User: The target is a metallophosphoesterase (the sequence may be one domain of it), and the binder is a nanobody. Both chains are numbered sequentially as shown.
Target sequence: MRILFIGDVVGSLGREALATYVPKLKKKYRPQVTIANGENAASGRGITGKIYKKFLQDGVDVVTMGNHTWDNKDIFEFIDDAKKMVRPANFPEDVPGQGMVFVKVNQLELAVINLQARTFMVPLEDPFKKAAELVAIARKRTPLIFVDFHGETTSEKQAMSWFLDGQVSAVVGTHTHVQTNDARILPKGTAFLSDVGMTGPYDGILGMKREPIIEKFMTALPKRFEVVETGRTILSACILEIDDQTGQAKMIEPIQISEDRPFQE
Starting nanobody: QVQLQESGGGLVQPGGSLRLSCAASGSLFRFIIVGWYRQAPGKQRELVAAIFIDGDTFYADSVKGRFTISRDNAKNTVYLQMNSLKPEDTAVYYCTALHFDTERQYWGQGTQVTVSS
Nobody has measured binding here: the structures and the effects described are all computed by a structure prediction model. The first candidate combines p.Phe52His and p.Phe58Ser, both in CDR2. What do those residues do in the template, and how does the candidate fare?

Reply: In the template, Phe52 packs against the target's Ile205 and Ile214, while Phe58 has no steady target contact. The pair is predicted to be strongly damaging, so the template stays as it is. The model doesn't settle on a trustworthy placement for this candidate, so no new contacts can be read. A likely reason is that His52 is more polar than Phe and suits two isoleucines less well, though Ser58 may share the blame.

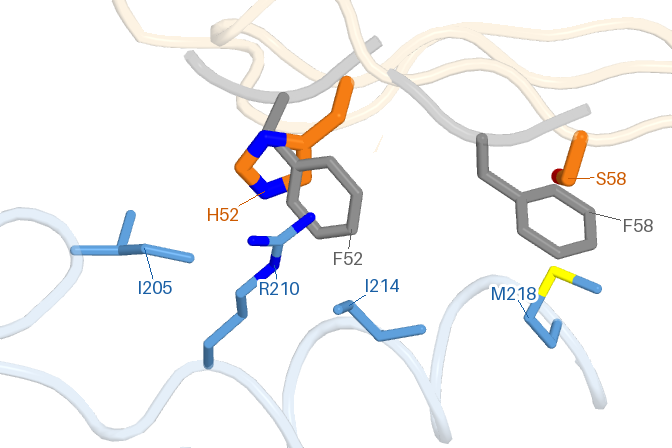
Close-up of p.Phe52His and p.Phe58Ser, old side chains gray and new ones orange, near the target's Ile205, Arg210, Ile214 and Met218 in blue. Here and below, any dashes link polar atoms that lie close in one sampled model; some don't hold up in repeat predictions, and the text doesn't count them.

User: Next, p.Val34Met in CDR1 comes with p.Phe58Leu in CDR2. What is at stake?

Reply: Little direct contact: Val34 only grazes the target's Phe217, and Phe58 still has no steady partner. The candidate is a predicted gain, and it becomes the template. Leu58 now packs on the target's Ile214, whereas Met34 grazes Phe217 just as Val34 did. Elsewhere, the binder's Phe29 reaches Phe120 and its Phe52 adds Ile213. Leu58 probably contributes by placing a greasy side chain against a greasy partner, but the two changes are not separated.

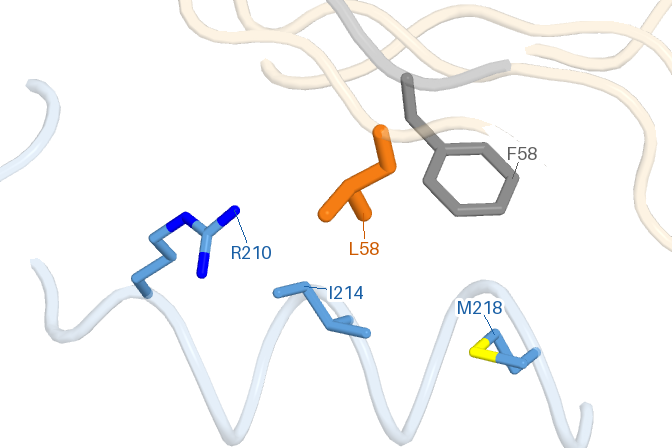
Close-up of p.Phe58Leu near the target's Arg210, Ile214 and Met218.

User: From that template, consider p.Leu28Pro in CDR1, p.Ala50Lys in CDR2 and p.Asp101Glu in CDR3.

Reply: Leu28 lightly touches the target's Phe120, and Ala50 packs on Phe217. Asp101 hydrogen-bonds to Arg45 through its own backbone, while its negative charge lies close to that of Glu152. Together the changes are expected to hurt badly, and the template is kept. The candidate has no reliable modelled pose, so its contacts are unknown. One plausible problem is Lys50, which brings length and charge to a spot where a small, nonpolar residue meets Phe217. The other two changes can't be cleared.

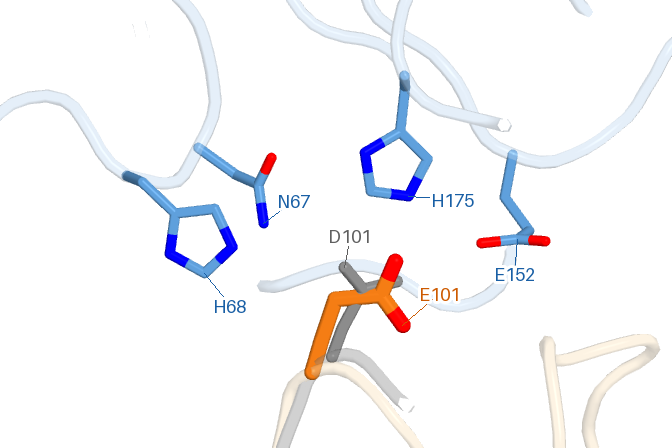
Close-up of p.Asp101Glu, laid onto the template's pose, near the target's Asn67, His68, Glu152 and His175.

User: What about p.Met34Asp in CDR1 with p.Thr57Ser and p.Leu58Ile in CDR2?

Reply: Met34 brushes the target's Phe217, Thr57 has no steady contact, and Leu58 packs on Ile214. This candidate is a large predicted loss, leaving the template unchanged. Again the model offers no dependable pose. Asp34 is a reasonable suspect, since it puts a negative charge where a nonpolar side chain sat. Ser57 and Ile58 are milder substitutions, but nothing here tests them alone.

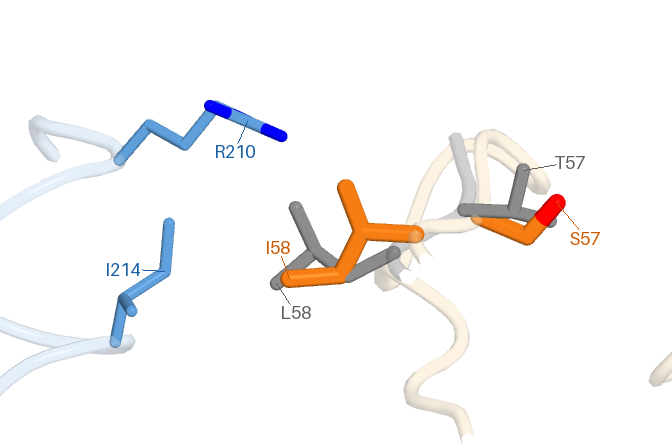
Close-up of p.Leu58Ile and p.Thr57Ser, laid onto the template's pose, near the target's Arg210 and Ile214.

User: The next candidate carries p.Ile33Leu in CDR1, plus p.Asp101Glu and p.Gln105Arg in CDR3. What do the original residues hold?

Reply: Ile33 packs on the target's Ile213 and Phe217. Asp101 keeps its backbone hydrogen bond to Arg45 and its uneasy closeness to Glu152. Gln105 packs on Phe217, and its side chain hydrogen-bonds to that residue's backbone. The combination is predicted to be severely damaging; the template remains. With no convincing pose, the fate of those contacts is unclear. Arg105 may be too long and too charged to replace Gln neatly, but that is only an inference, and p.Asp101Glu now appears in two failing combinations.

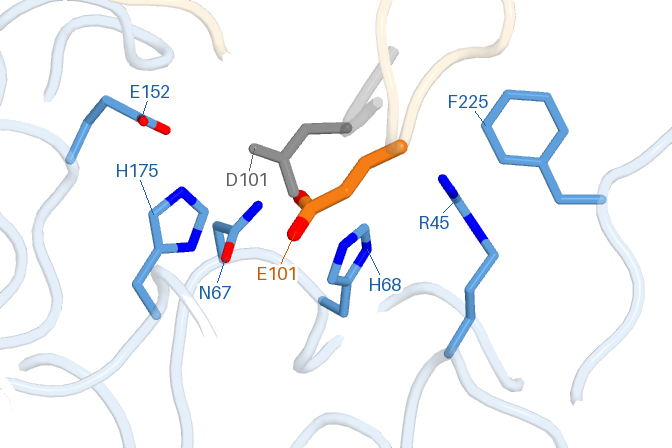
Close-up of p.Asp101Glu, laid onto the template's pose, near the target's Arg45, Asn67, His68, Glu152, His175 and Phe225.

User: Now three CDR1 changes: p.Gly26Lys, p.Arg30Ser and p.Ile33Leu. Doesn't Arg30 have a lot to lose?

Reply: It has several contacts. Arg30 packs on the target's Glu152, Thr176 and Leu206, and its side chain hydrogen-bonds to the backbone of His175 and Thr176. Gly26 barely meets Phe120, and Ile33 covers Ile213 and Phe217. The candidate is predicted to be advantageous and becomes the template. Lys26 and Ser30 both pack on Phe120, Ser30 hydrogen-bonds to Glu152, and Leu33 keeps both of Ile33's partners. The binder's His99 also gains a hydrogen bond to Glu152, while Asp101 gains one to Asn67 and is no longer crowded by Glu152's charge. The new contacts may outweigh those lost with Arg30, but no single change can claim the gain. Leu33 at least is compatible with a good result.

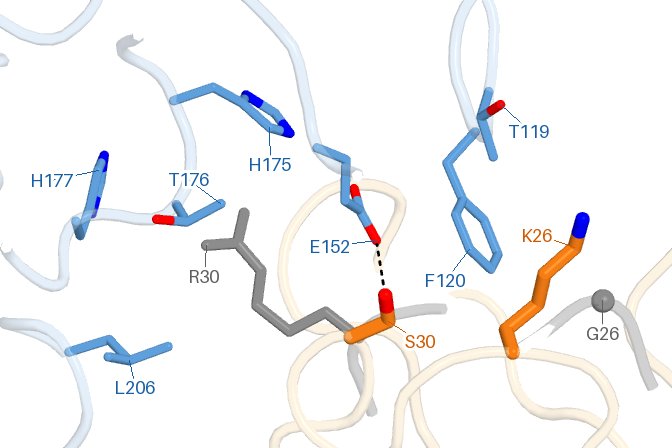
Close-up of p.Arg30Ser and p.Gly26Lys near the target's Thr119, Phe120, Glu152, His175, Thr176, His177 and Leu206.

User: With that template, try p.Phe31Leu and p.Leu33Phe in CDR1, and p.Tyr106Lys in CDR3.

Reply: Phe31 packs on the target's Phe120, Leu33 on Ile213 and Phe217, and Tyr106 just reaches Phe120. The set is expected to hurt a great deal, so the template stands. No pose is firm enough to show what replaces those contacts. Two of the changes remove an aromatic ring near Phe120, which could weaken that side of the interface, though Phe33 may be equally at fault.

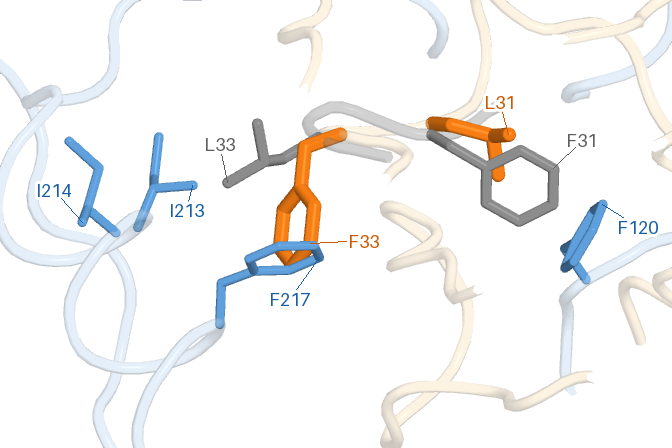
Close-up of p.Leu33Phe and p.Phe31Leu, laid onto the template's pose, near the target's Phe120, Ile213, Ile214 and Phe217.

User: How about p.Ala50Phe in CDR2 with p.Thr96Pro in CDR3?

Reply: Both original residues pack on the target's Phe217. The outcome is a large predicted loss, and the template holds. The candidate's placement is too uncertain to read. Phe50 is far bulkier than Ala, so crowding is a fair guess; Lys50, also much larger, was part of an earlier failure. Pro96 could add trouble by restricting the loop's backbone.

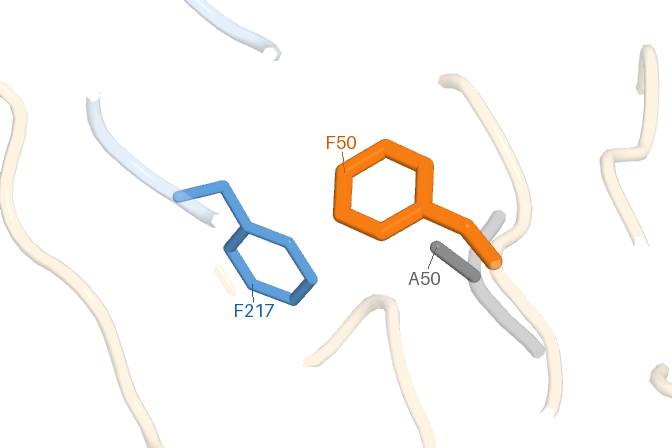
Close-up of p.Ala50Phe, laid onto the template's pose, near the target's Phe217.

User: Then p.Leu33Phe returns, this time with p.Phe52Leu in CDR2.

Reply: Leu33 still packs on the target's Ile213 and Phe217. Phe52 now covers Ile205, Arg210, Ile213 and Ile214, a broader footprint than it had at the start. The pair is predicted to be heavily damaging, and the template doesn't change. New contacts can't be trusted here either. Leu52 remains greasy but is smaller and lacks the ring, so it may not fill the same space. Phe33 is present in both of its failing candidates, yet never alone.

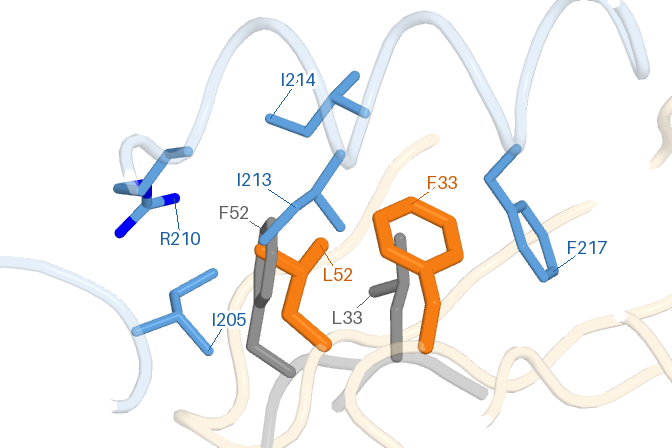
Close-up of p.Phe52Leu and p.Leu33Phe near the target's Ile205, Arg210, Ile213, Ile214 and Phe217.

User: The next set looks gentler: p.Lys26Arg in CDR1, p.Asp56Glu in CDR2 and p.Leu98Phe in CDR3.

Reply: Lys26 packs on the target's Phe120, Asp56 forms a salt bridge with Arg210, and Leu98 packs on Lys216, Phe217 and Phe225. Even so, this is a large predicted loss, and the template is retained. Here the contacts are readable. Arg26 keeps Phe120, and Phe98 keeps Leu98's partners and adds Ile213. Glu56 still packs on Arg210 but loses the salt bridge, while the binder's Glu103 trades its salt bridge with Arg224 for one with Lys216. The altered charge pairing may matter, but these contacts don't explain so large a drop.

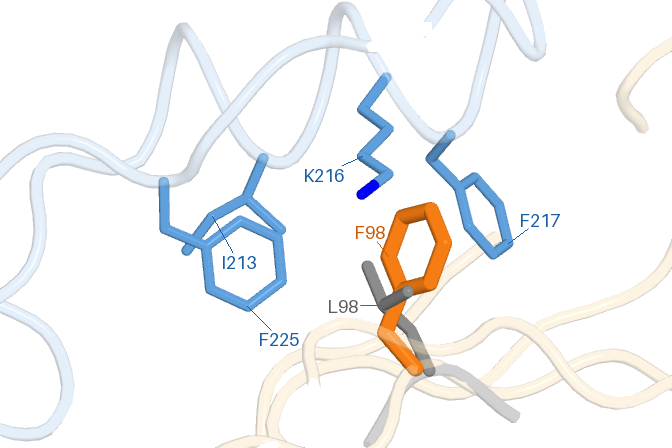
Close-up of p.Leu98Phe near the target's Ile213, Lys216, Phe217 and Phe225.

User: Staying in CDR3, what of p.Leu98Gln with p.Asp101Trp?

Reply: Leu98 has the same three partners as before. Asp101 hydrogen-bonds to the target's Asn67 and His68 and packs on His68 and His175. The candidate is expected to hurt severely; the template is untouched. Its pose is not dependable. Gln98 puts a polar group among largely nonpolar contacts, and Trp101 swaps a small acid for a large ring, so either could plausibly be responsible.

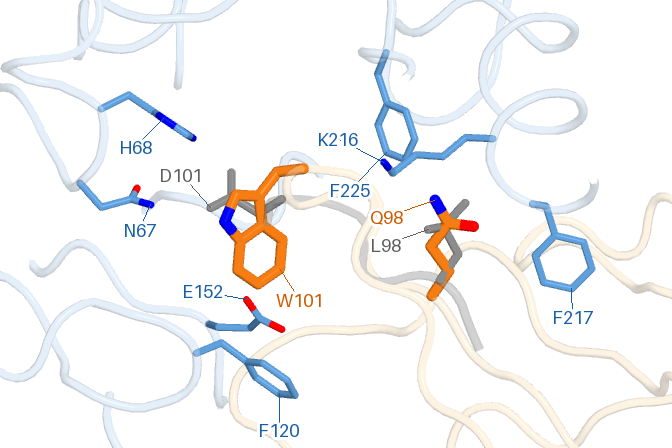
Close-up of p.Asp101Trp and p.Leu98Gln, laid onto the template's pose, near the target's Asn67, His68, Phe120, Glu152, Lys216, Phe217 and Phe225.

User: And a subtler version, p.Met34Leu in CDR1 with p.Asp101Asn in CDR3?

Reply: Met34 only skims the target's Phe217, while Asp101 has the hydrogen bonds and histidine packing just described. Subtle or not, the pair is predicted to be strongly damaging, and the template stays. No clear pose emerges. Asn101 is close to Asp in size but lacks its negative charge, which may be useful beside two histidines. Leu34 can't be ruled out.

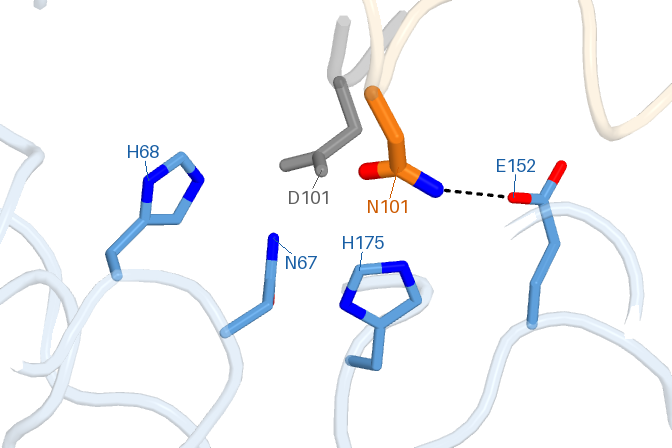
Close-up of p.Asp101Asn near the target's Asn67, His68, Glu152 and His175.

User: Consider p.Leu33Ala in CDR1 with p.Leu58Pro in CDR2.

Reply: Leu33 packs on the target's Ile213 and Phe217, and Leu58 on Ile214. The result is a large predicted loss, with no change of template. This time the contacts can be followed: Ala33 keeps Phe217 but loses Ile213, and Pro58 gives up Ile214 for Met218. Less greasy contact with the two isoleucines is the likely reason, with both changes contributing to that shortfall.

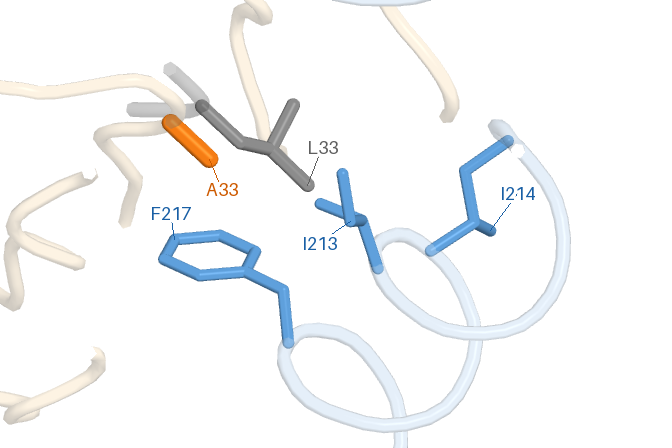
Close-up of p.Leu33Ala near the target's Ile213, Ile214 and Phe217.

User: Finally, p.Leu33Tyr and p.Gly35Ser, both in CDR1?

Reply: Leu33 has the same two partners, and Gly35 lightly touches the target's Phe217. The candidate is predicted to be highly damaging, so the template survives. The model gives no solid pose. Tyr33 is larger than Leu and brings a hydroxyl group to a nonpolar contact, which may be a poor fit; Ser35 adds a side chain where there was none, and its share is unknown.

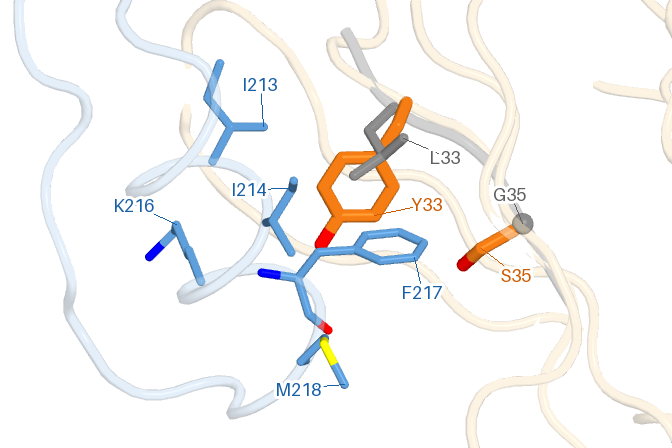
Close-up of p.Leu33Tyr and p.Gly35Ser, laid onto the template's pose, near the target's Ile213, Ile214, Lys216, Phe217 and Met218.

User: So which design comes out best?

Reply: The template set by the three CDR1 changes is the overall best. Relative to the start it carries p.Gly26Lys, p.Arg30Ser, p.Ile33Leu, p.Val34Met and p.Phe58Leu. It is a large predicted gain over the starting design, though its modelled interface is only moderately confident.
Final nanobody: QVQLQESGGGLVQPGGSLRLSCAASKSLFSFILMGWYRQAPGKQRELVAAIFIDGDTLYADSVKGRFTISRDNAKNTVYLQMNSLKPEDTAVYYCTALHFDTERQYWGQGTQVTVSS

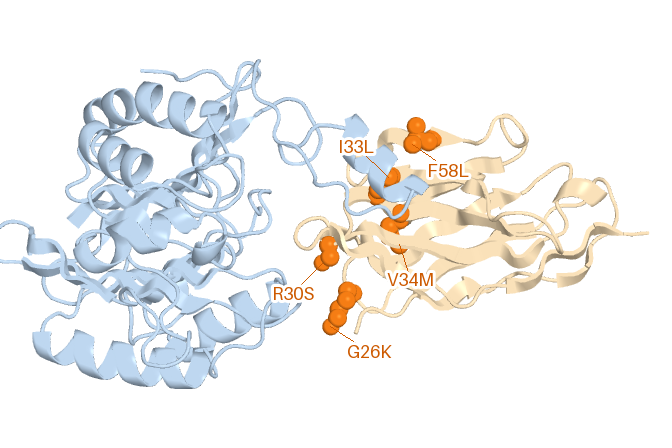
The whole final complex, with the target pale blue, the binder pale orange and the side chains that differ from the start shown as orange spheres.

User: What does this target want from a binder?

Reply: The predictions favor a greasy core with well-placed charges around it. The target's Ile205, Ile213, Ile214, Phe217 and Phe225 are met by the binder's Ile32, Leu33, Phe52, Leu58 and Leu98. Position 33 accepts Ile or Leu; Ala, Phe and Tyr appear only in failing combinations. Phe looks best kept at 52, where His and Leu both accompany large losses, and Leu at 58. Position 50, against Phe217, seems to want something small like Ala, since Lys and Phe both coincide with failure.

Around that core, the target's Arg210 pairs with Asp56, and its Arg45 and Arg224 pair with Glu103, which is never varied and so remains untested. Asp101 suits Asn67, His68 and His175; Glu, Asn and Trp there all accompany large losses. Near Phe120 and Glu152, Lys26, Ser30 and Phe31 make a compatible set.

What to avoid is bulk at 50, polar groups within the greasy core, and casual swaps at 101. Most of these changes were tried together, so these are leanings rather than rules, and even a swap that preserves contacts can be predicted to fail.